Engineer: The target is a VOC family protein from Runella.

Target sequence: MIQLTPYLNFEGNCREAMLYYQQCLGGELRLQPVAESPMSAQMPAEVGNQILHAVLEKEGKILLLASDMLGNKRVGGNSITLSIYFQQLNETQVAFEKLAQNGVVTQPLHQTFWGATLGMLTDKFGNHWIFHFSKHPNS

Starting minibinder sequence: MTPEEAFEQLKRLYAEEFGLKLEDVSDKIFEDYLRKRYIGQSPRFINASLHHFEMVMAEDFDPEDVELMSSVLLETIQRVVSQ

Predicted complex (target, then binder):
């Protein structure tokens, strides 16, 4: 079975970003700093706190992978929007409000005539999101 | 499904979601709602909305009918926001 998971790139702030995503979305976060990895002996001490590998899991599924680029430049863009689908309206509302802080809400969370709730934002790290909840999941 | 049937299905969804009797939902009422929702909105937001509409409708309708309903919805949005 093929699986696809977003792998987010950061320029030194991966720890901050992934802790924030955990706060917004919930789940279990695992972080491996360079200093706590086999690569530490091969890297300058000043990158030791940068994140080699990060995983956010929820309900047994990986939601996000991430790392710091360790000297490579990050280029933001608009070619990808992360679509996230919630099972509960209140969870959708809470996560949207949290993730929008210090970002840009491009479409406020709103009710649609086809039984969905939608919203769009760019978070403070420059990543783009569409939030989705539906009253008619399979009814 | 015909385009006329698809438009009526859209009105039925609207009536149901907002707790209205279908007989009280004229074409104009539904069209005014769509205009208010989508006037001034980017093509990106409209496309995202249509995509999610298609995903939800696919649970209950054949792909052919979903495509037609989505097409009628887009055409209606484009018409009412240009007025």

Analyst: Every structure and binding verdict here comes from prediction, not measurement.

Engineer: What does Ala48→Met do in the binder's third helix?

Analyst: It is predicted to leave binding about the same. Alanine only grazes target Ile130, while methionine lies against both Ile130 and Met120. The added nonpolar contact brings no clear benefit, so the starting design stays.

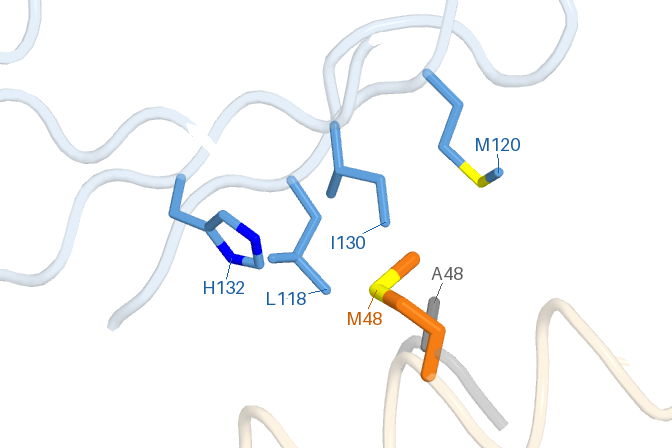
Ala48→Met is shown with target Leu118, Met120, Ile130 and His132, with the old side chain gray, the new one orange and target residues blue. In every panel, a dashed line is a polar contact in that particular model; the description keeps to bonds found in a majority of the models.

Engineer: And a charge there, Ala48→Glu?

Analyst: Expected affinity hardly moves. Glutamate rests against target Ile130, and binder His52 gains a hydrogen bond to target Trp114 and contact with Ala116. Position 48 seems to tolerate quite different chemistries, and alanine remains.

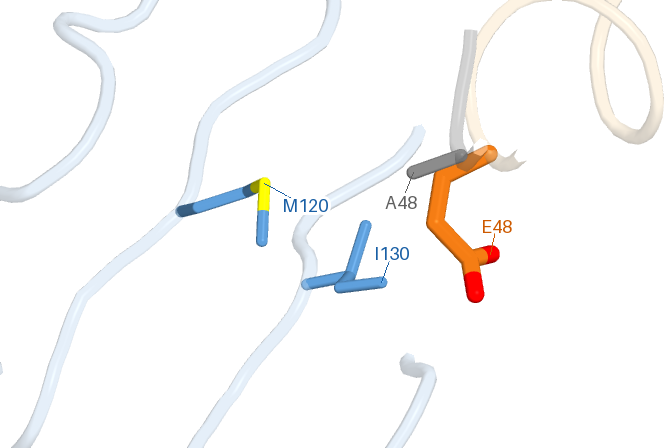
Ala48→Glu is shown with target Met120 and Ile130.

Engineer: What about Phe18→Tyr in the first helix?

Analyst: The calculation has no real preference. Phenylalanine touches target Gln111 and Phe113, whereas tyrosine keeps only Phe113, and binder Val56 picks up target His136. Either aromatic ring appears adequate beside Phe113, so Phe18 stays.

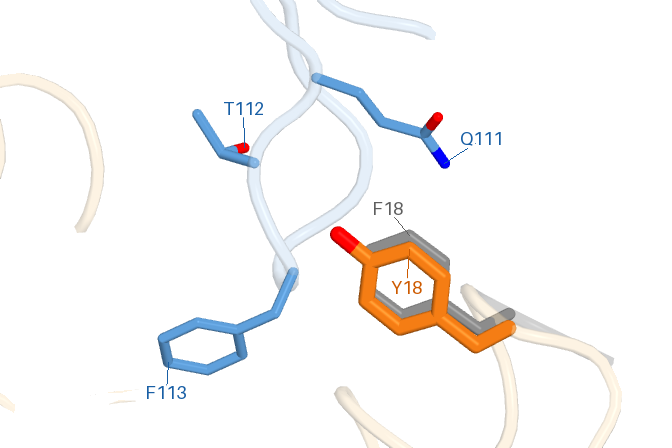
Phe18→Tyr appears beside target Gln111, Thr112 and Phe113.

Engineer: Suppose Arg37→Tyr in the second helix comes with His52→Tyr in the third.

Analyst: Predicted binding is essentially unchanged. Tyr37 keeps arginine's contact with target His110 and adds a backbone hydrogen bond with Gln107. Tyr52 trades histidine's hydrogen bond to target His132 for one to Ser83, and touches Tyr85 and Ile130 as well as Leu118 and His132. Binder Tyr33 gains hydrogen bonds to the target backbone, while binder Arg44 loses its bond to target Thr81. Gains and losses may cancel, and neither substitution is kept.

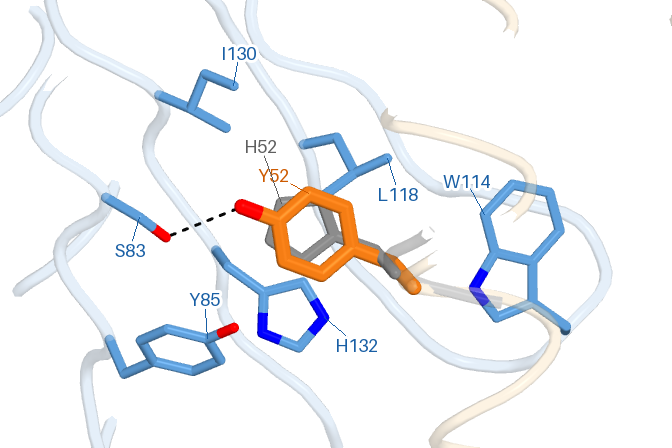
His52→Tyr is drawn among target Ser83, Tyr85, Trp114, Leu118, Ile130 and His132.

Engineer: How does Asp60→Gln in the third helix fare?

Analyst: It is expected to have little effect on affinity. Neither residue makes a lasting contact with the target, which probably explains why removing the charge matters so little. Asp60 stays.

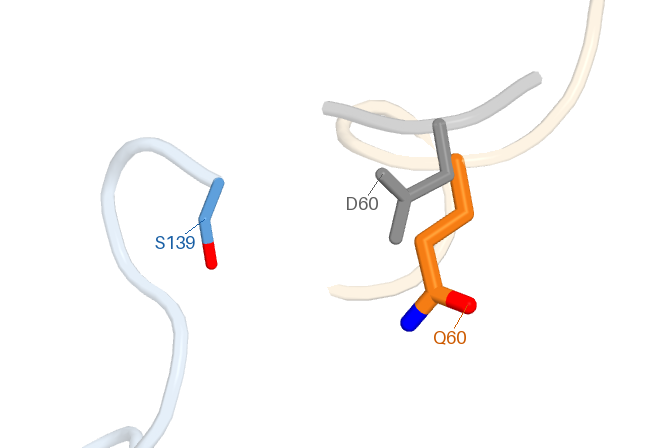
Asp60→Gln is shown with target Ser139.

Engineer: What about Phe45→Tyr with Met55→Arg, both in the third helix?

Analyst: This design is expected to be a stronger binder. Tyr45 preserves the ring's contacts with target Gln107, His110 and Met120 and adds a hydrogen bond to His110. Met55 has no consistent partner, but Arg55 lies against target Tyr85, and arginine's flat, charged end generally suits aromatic rings. Either substitution or both could be responsible. Both are carried forward in the best design so far.

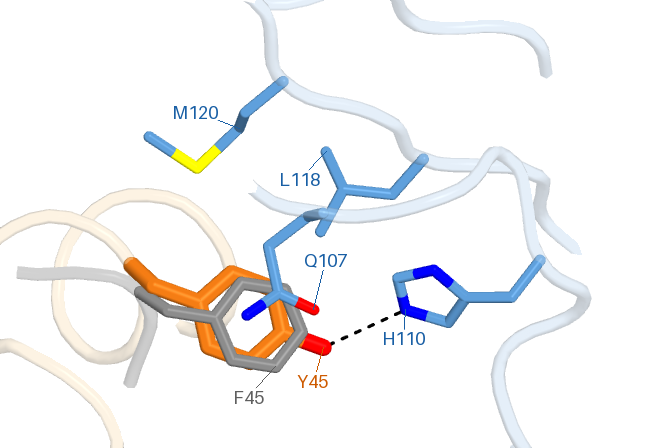
Phe45→Tyr appears with target Gln107, His110, Leu118 and Met120.

Engineer: On that design, what does Ser49→His do in the same helix?

Analyst: It is predicted to impair binding. Serine sits against target Trp114. Histidine also reaches Leu118 and hydrogen-bonds to His110, but binder Arg44 and Tyr45 lose target Met120. Binder Arg37 also loses the hydrogen bond to target Gln107 that it makes in the best design so far. The larger ring may crowd its neighbors out of place, so Ser49 stays.

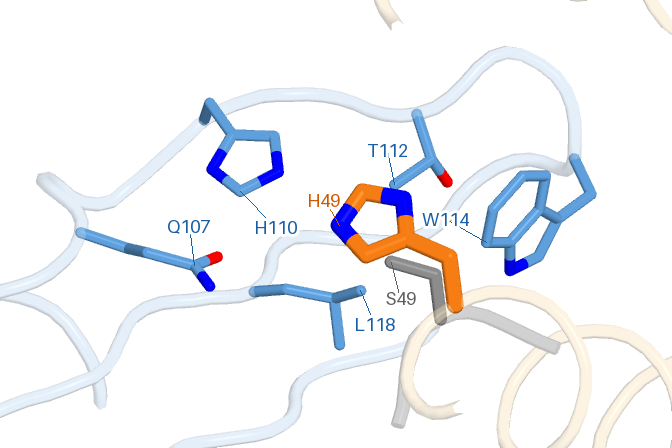
Ser49→His is drawn with target Gln107, His110, Thr112, Trp114 and Leu118.

Engineer: And Ser49→Thr, together with Leu34→Phe in the second helix?

Analyst: The pair is disfavored by the calculation. Binder position 34 still touches target Phe113, and position 49 still touches Trp114. However, binder Arg37 loses its bond to target Gln107, and binder Phe53 comes away from Phe113. Added bulk at either position could disturb the fit, and both substitutions are dropped.

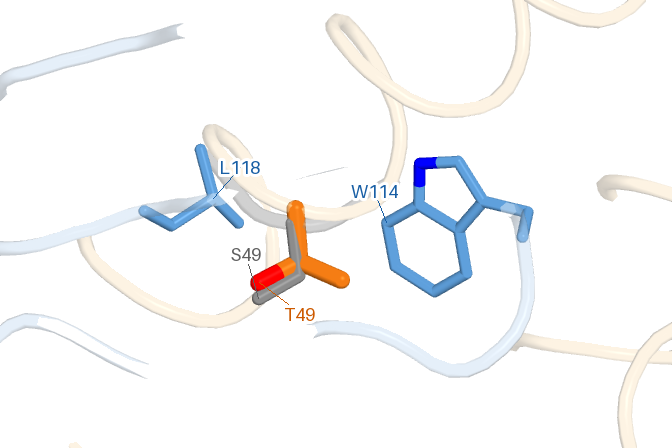
Ser49→Thr is shown beside target Trp114 and Leu118.

Engineer: What happens with Leu13→Ile in the first helix?

Analyst: Predicted affinity stays level with the best design so far. Leucine touches target Phe113, and isoleucine touches Trp114 too. Both offer a nonpolar surface suited to aromatic rings, and moving the branch brings no evident advantage. Leu13 remains.

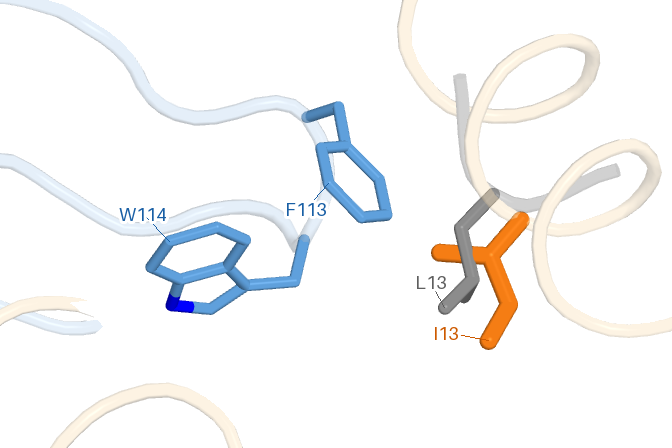
Leu13→Ile appears with target Phe113 and Trp114.

Engineer: And Gln41→Lys, in the loop before the third helix?

Analyst: No appreciable change in binding is predicted. Glutamine hydrogen-bonds to target Gln107, which lysine only brushes. Binder Arg37 also loses its bond to Gln107, while binder Val56 gains contact with target His136. Those hydrogen bonds look dispensable here, so losing Arg37's bond may not explain the earlier setbacks. Gln41 stays.

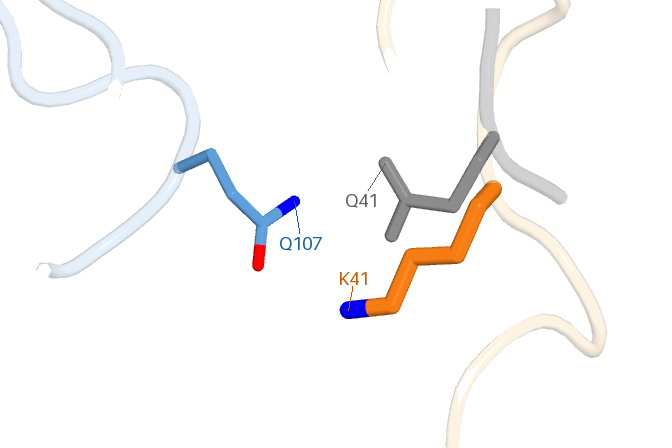
Gln41→Lys is drawn beside target Gln107.

Engineer: How about Ser49→Val with Arg55→Lys?

Analyst: Together they are expected to reduce affinity. Valine adds target Leu118 to serine's contact with Trp114, and lysine keeps arginine's contact with Tyr85. Binder Arg37 gains a hydrogen bond to target His110 and binder His52 reaches Ala116, but binder Arg44 loses target Met120. The result fits a preference for a small residue at position 49, though lysine may contribute. Neither is kept.

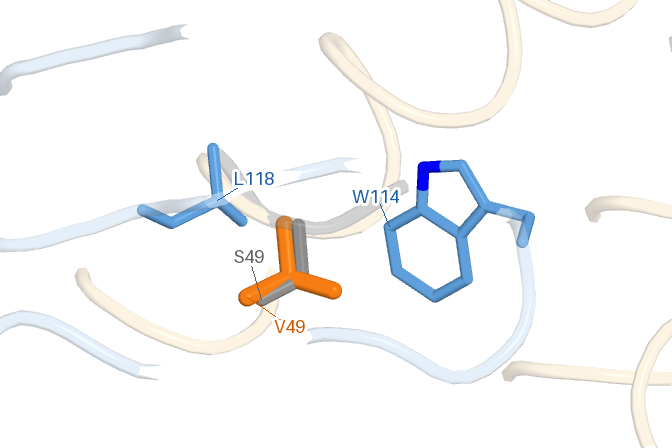
Ser49→Val is shown with target Trp114 and Leu118.

Engineer: Back in the first helix, what does Leu13→Met do?

Analyst: The calculation treats it as about equal. Methionine rests against target Phe113 just as leucine does. Taken with isoleucine, this suggests that several medium-sized nonpolar side chains can serve here. Leucine is retained.

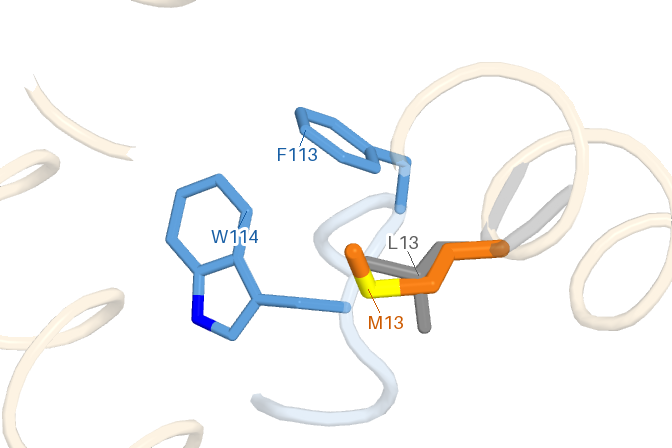
Leu13→Met appears beside target Phe113 and Trp114.

Engineer: What about Val56→Glu in the third helix?

Analyst: It is expected to bind about as well as the best design so far. Glutamate keeps valine's contact with target Trp114, reaches His136 and hydrogen-bonds to Ser134. The cost of drawing a charged group out of water may offset these gains. Val56 stays.

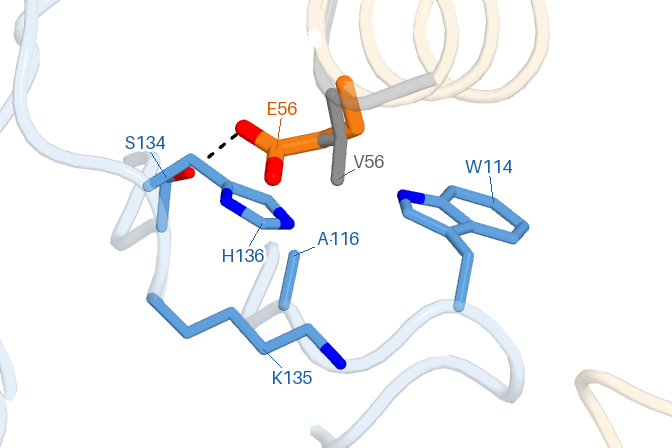
Val56→Glu is drawn with target Trp114, Ala116, Ser134, Lys135 and His136.

Engineer: Suppose Arg37→Gln is combined with Tyr45→Phe.

Analyst: That design is expected to be a weaker binder. Arginine bonds to target Gln107 and lies against His110, whereas the shorter glutamine only skims His110 and Gln111. Phenylalanine keeps tyrosine's ring contacts but, lacking the hydroxyl, loses the hydrogen bond to His110. Both substitutions loosen contact with the same target residue, so their effects cannot be separated. Arg37 and Tyr45 remain.

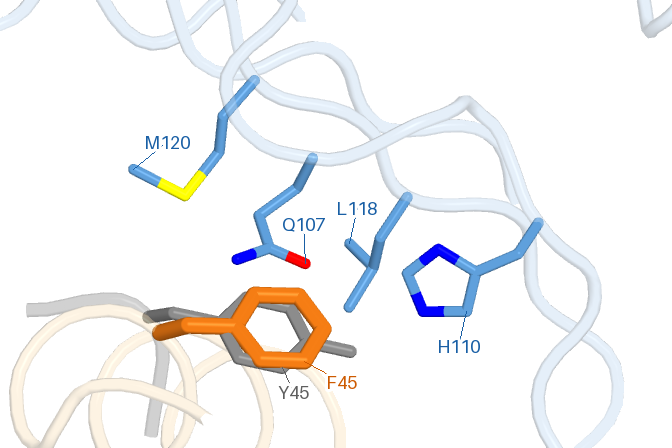
Tyr45→Phe is shown with target Gln107, His110, Leu118 and Met120.

Engineer: What does reversing a charge in the first helix do, with Glu17→Arg?

Analyst: Binding is predicted to stay much the same. Glutamate forms a salt bridge with target Lys135, hydrogen-bonds to Gln111 and touches Phe113 and Gly115. Arginine keeps the Gln111 bond and Phe113 contact without the salt bridge. Binder Arg44 and Phe53 also lose target Thr81 and Phe113, respectively. The contacts do not explain why these losses cost so little. Glu17 stays.

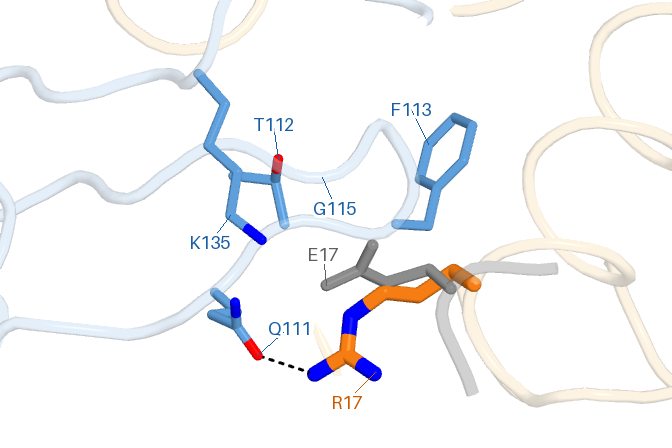
Glu17→Arg appears among target Gln111, Thr112, Phe113, Gly115 and Lys135.

Engineer: And a nonpolar residue there, Glu17→Met?

Analyst: This is neither favored nor disfavored by the calculation. Methionine touches target Gln111 and Phe113 without glutamate's hydrogen bond or salt bridge, and binder Phe18 loses contact with Phe113. Those polar links may be worth little, perhaps because water competes for them. The substitution is not kept.

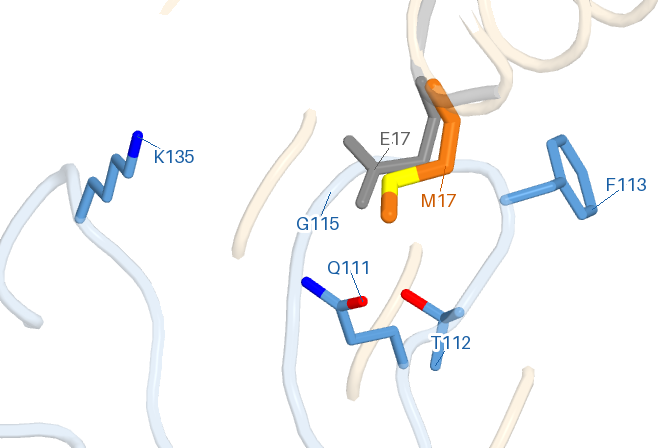
Glu17→Met is drawn with target Gln111, Thr112, Phe113, Gly115 and Lys135.

Engineer: How do Tyr45→Leu and Ser49→Thr fare together?

Analyst: They are predicted to impair binding. Leucine retains target Met120 but gives up tyrosine's contacts with Gln107 and His110, including the hydrogen bond. Threonine touches target Leu118 as well as Trp114. Binder Arg37 loses its bond to Gln107, and binder Arg44 loses Met120. The missing ring, crowding at position 49 or both could be the cause, and the pair is dropped.

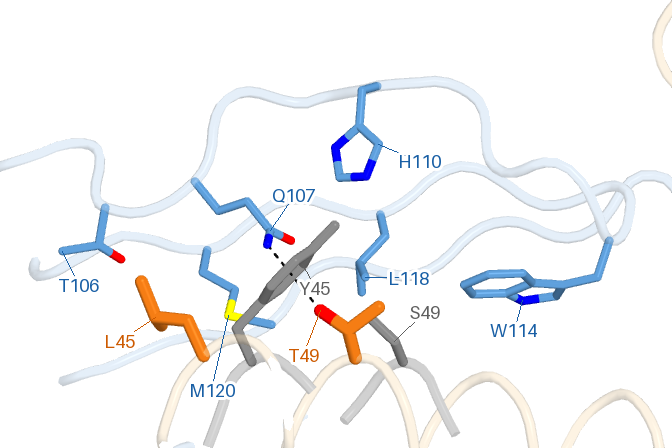
Tyr45→Leu and Ser49→Thr are shown with target Thr106, Gln107, His110, Trp114, Leu118 and Met120.

Engineer: What if Tyr45→Leu comes with Glu17→Gln instead?

Analyst: This pair is also expected to reduce affinity. Gln17 keeps target Phe113 and bonds to the backbone of Gly115, giving up the links to Gln111 and Lys135. Leu45 again holds only Met120, with the same losses at binder Arg37 and Arg44. Since position 17 tolerates arginine and methionine, leucine is the likelier cause, though no design isolates it. Neither is carried forward.

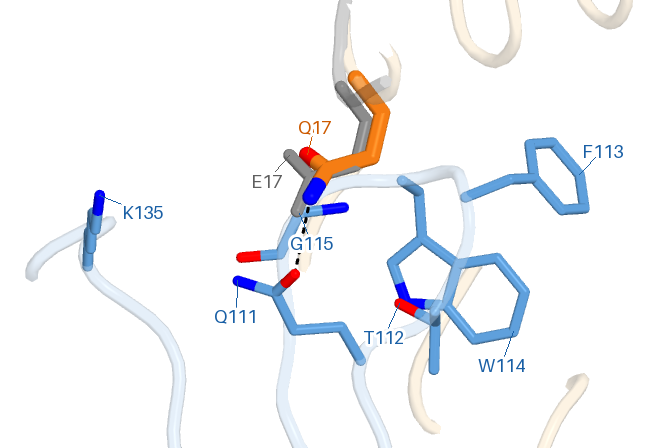
Glu17→Gln appears with target Gln111, Thr112, Phe113, Trp114, Gly115 and Lys135.

Engineer: What does His52→Ser do in the third helix?

Analyst: It is expected to enhance affinity by a large margin, and it is kept. Histidine touches and hydrogen-bonds to target His132, while serine makes both kinds of contact with Trp114 instead. A small polar side chain may let the helix settle more comfortably against the tryptophan. The bond alone is unlikely to explain the gain, because His52 also bonds to Trp114 in the Ala48→Glu and Ser49→His designs without a predicted improvement.

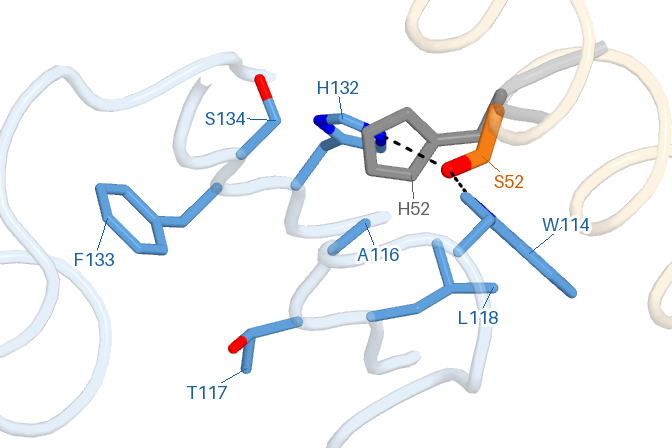
His52→Ser is drawn with target Trp114, Ala116, Thr117, Leu118, His132, Phe133 and Ser134.

Engineer: Which design is best overall?

Analyst: The one carrying Phe45→Tyr, His52→Ser and Met55→Arg. It is expected to be a far stronger binder than the start, and its interface is predicted with confidence.

Final sequence: MTPEEAFEQLKRLYAEEFGLKLEDVSDKIFEDYLRKRYIGQSPRYINASLHSFERVMAEDFDPEDVELMSSVLLETIQRVVSQ

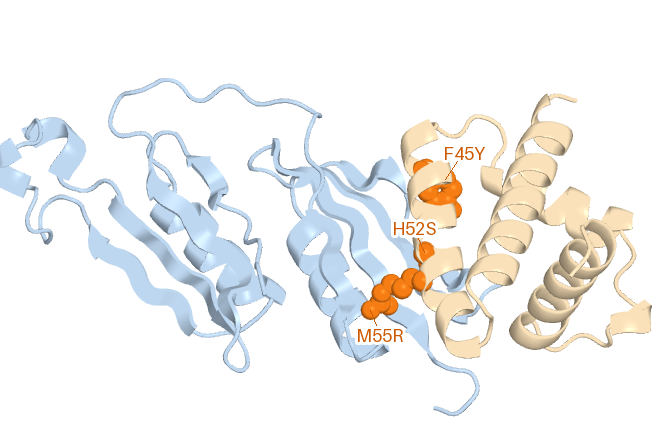
The whole final complex is shown with the target pale blue, the binder pale orange and the side chains that differ from the start as orange spheres.

Engineer: What does this target want from a binder?

Analyst: The predictions favor a close fit around target Phe113 and Trp114. Phe113 is surrounded by largely nonpolar and aromatic binder residues: Leu10, Leu13, Tyr14, Phe18, Phe30, Tyr33, Leu34, Phe53 and Leu73. Trp114 meets binder Phe53 and Val56 along with the small, polar Ser49 and Ser52, and serine at 52 is the clearest single gain.

Around target Gln107 and His110, the favored designs have a long arginine at binder position 37 and a hydrogen-bonding aromatic ring at 45. They also place arginine at 55 against target Tyr85. The evidence for these positions comes from paired substitutions, so it is less certain.

The predictions argue against enlarging binder Ser49, and against combinations that strip the ring or hydroxyl from Tyr45. The single substitutions at binder positions 13, 17, 18, 41, 48, 56 and 60 make little computed difference, even when they add contacts.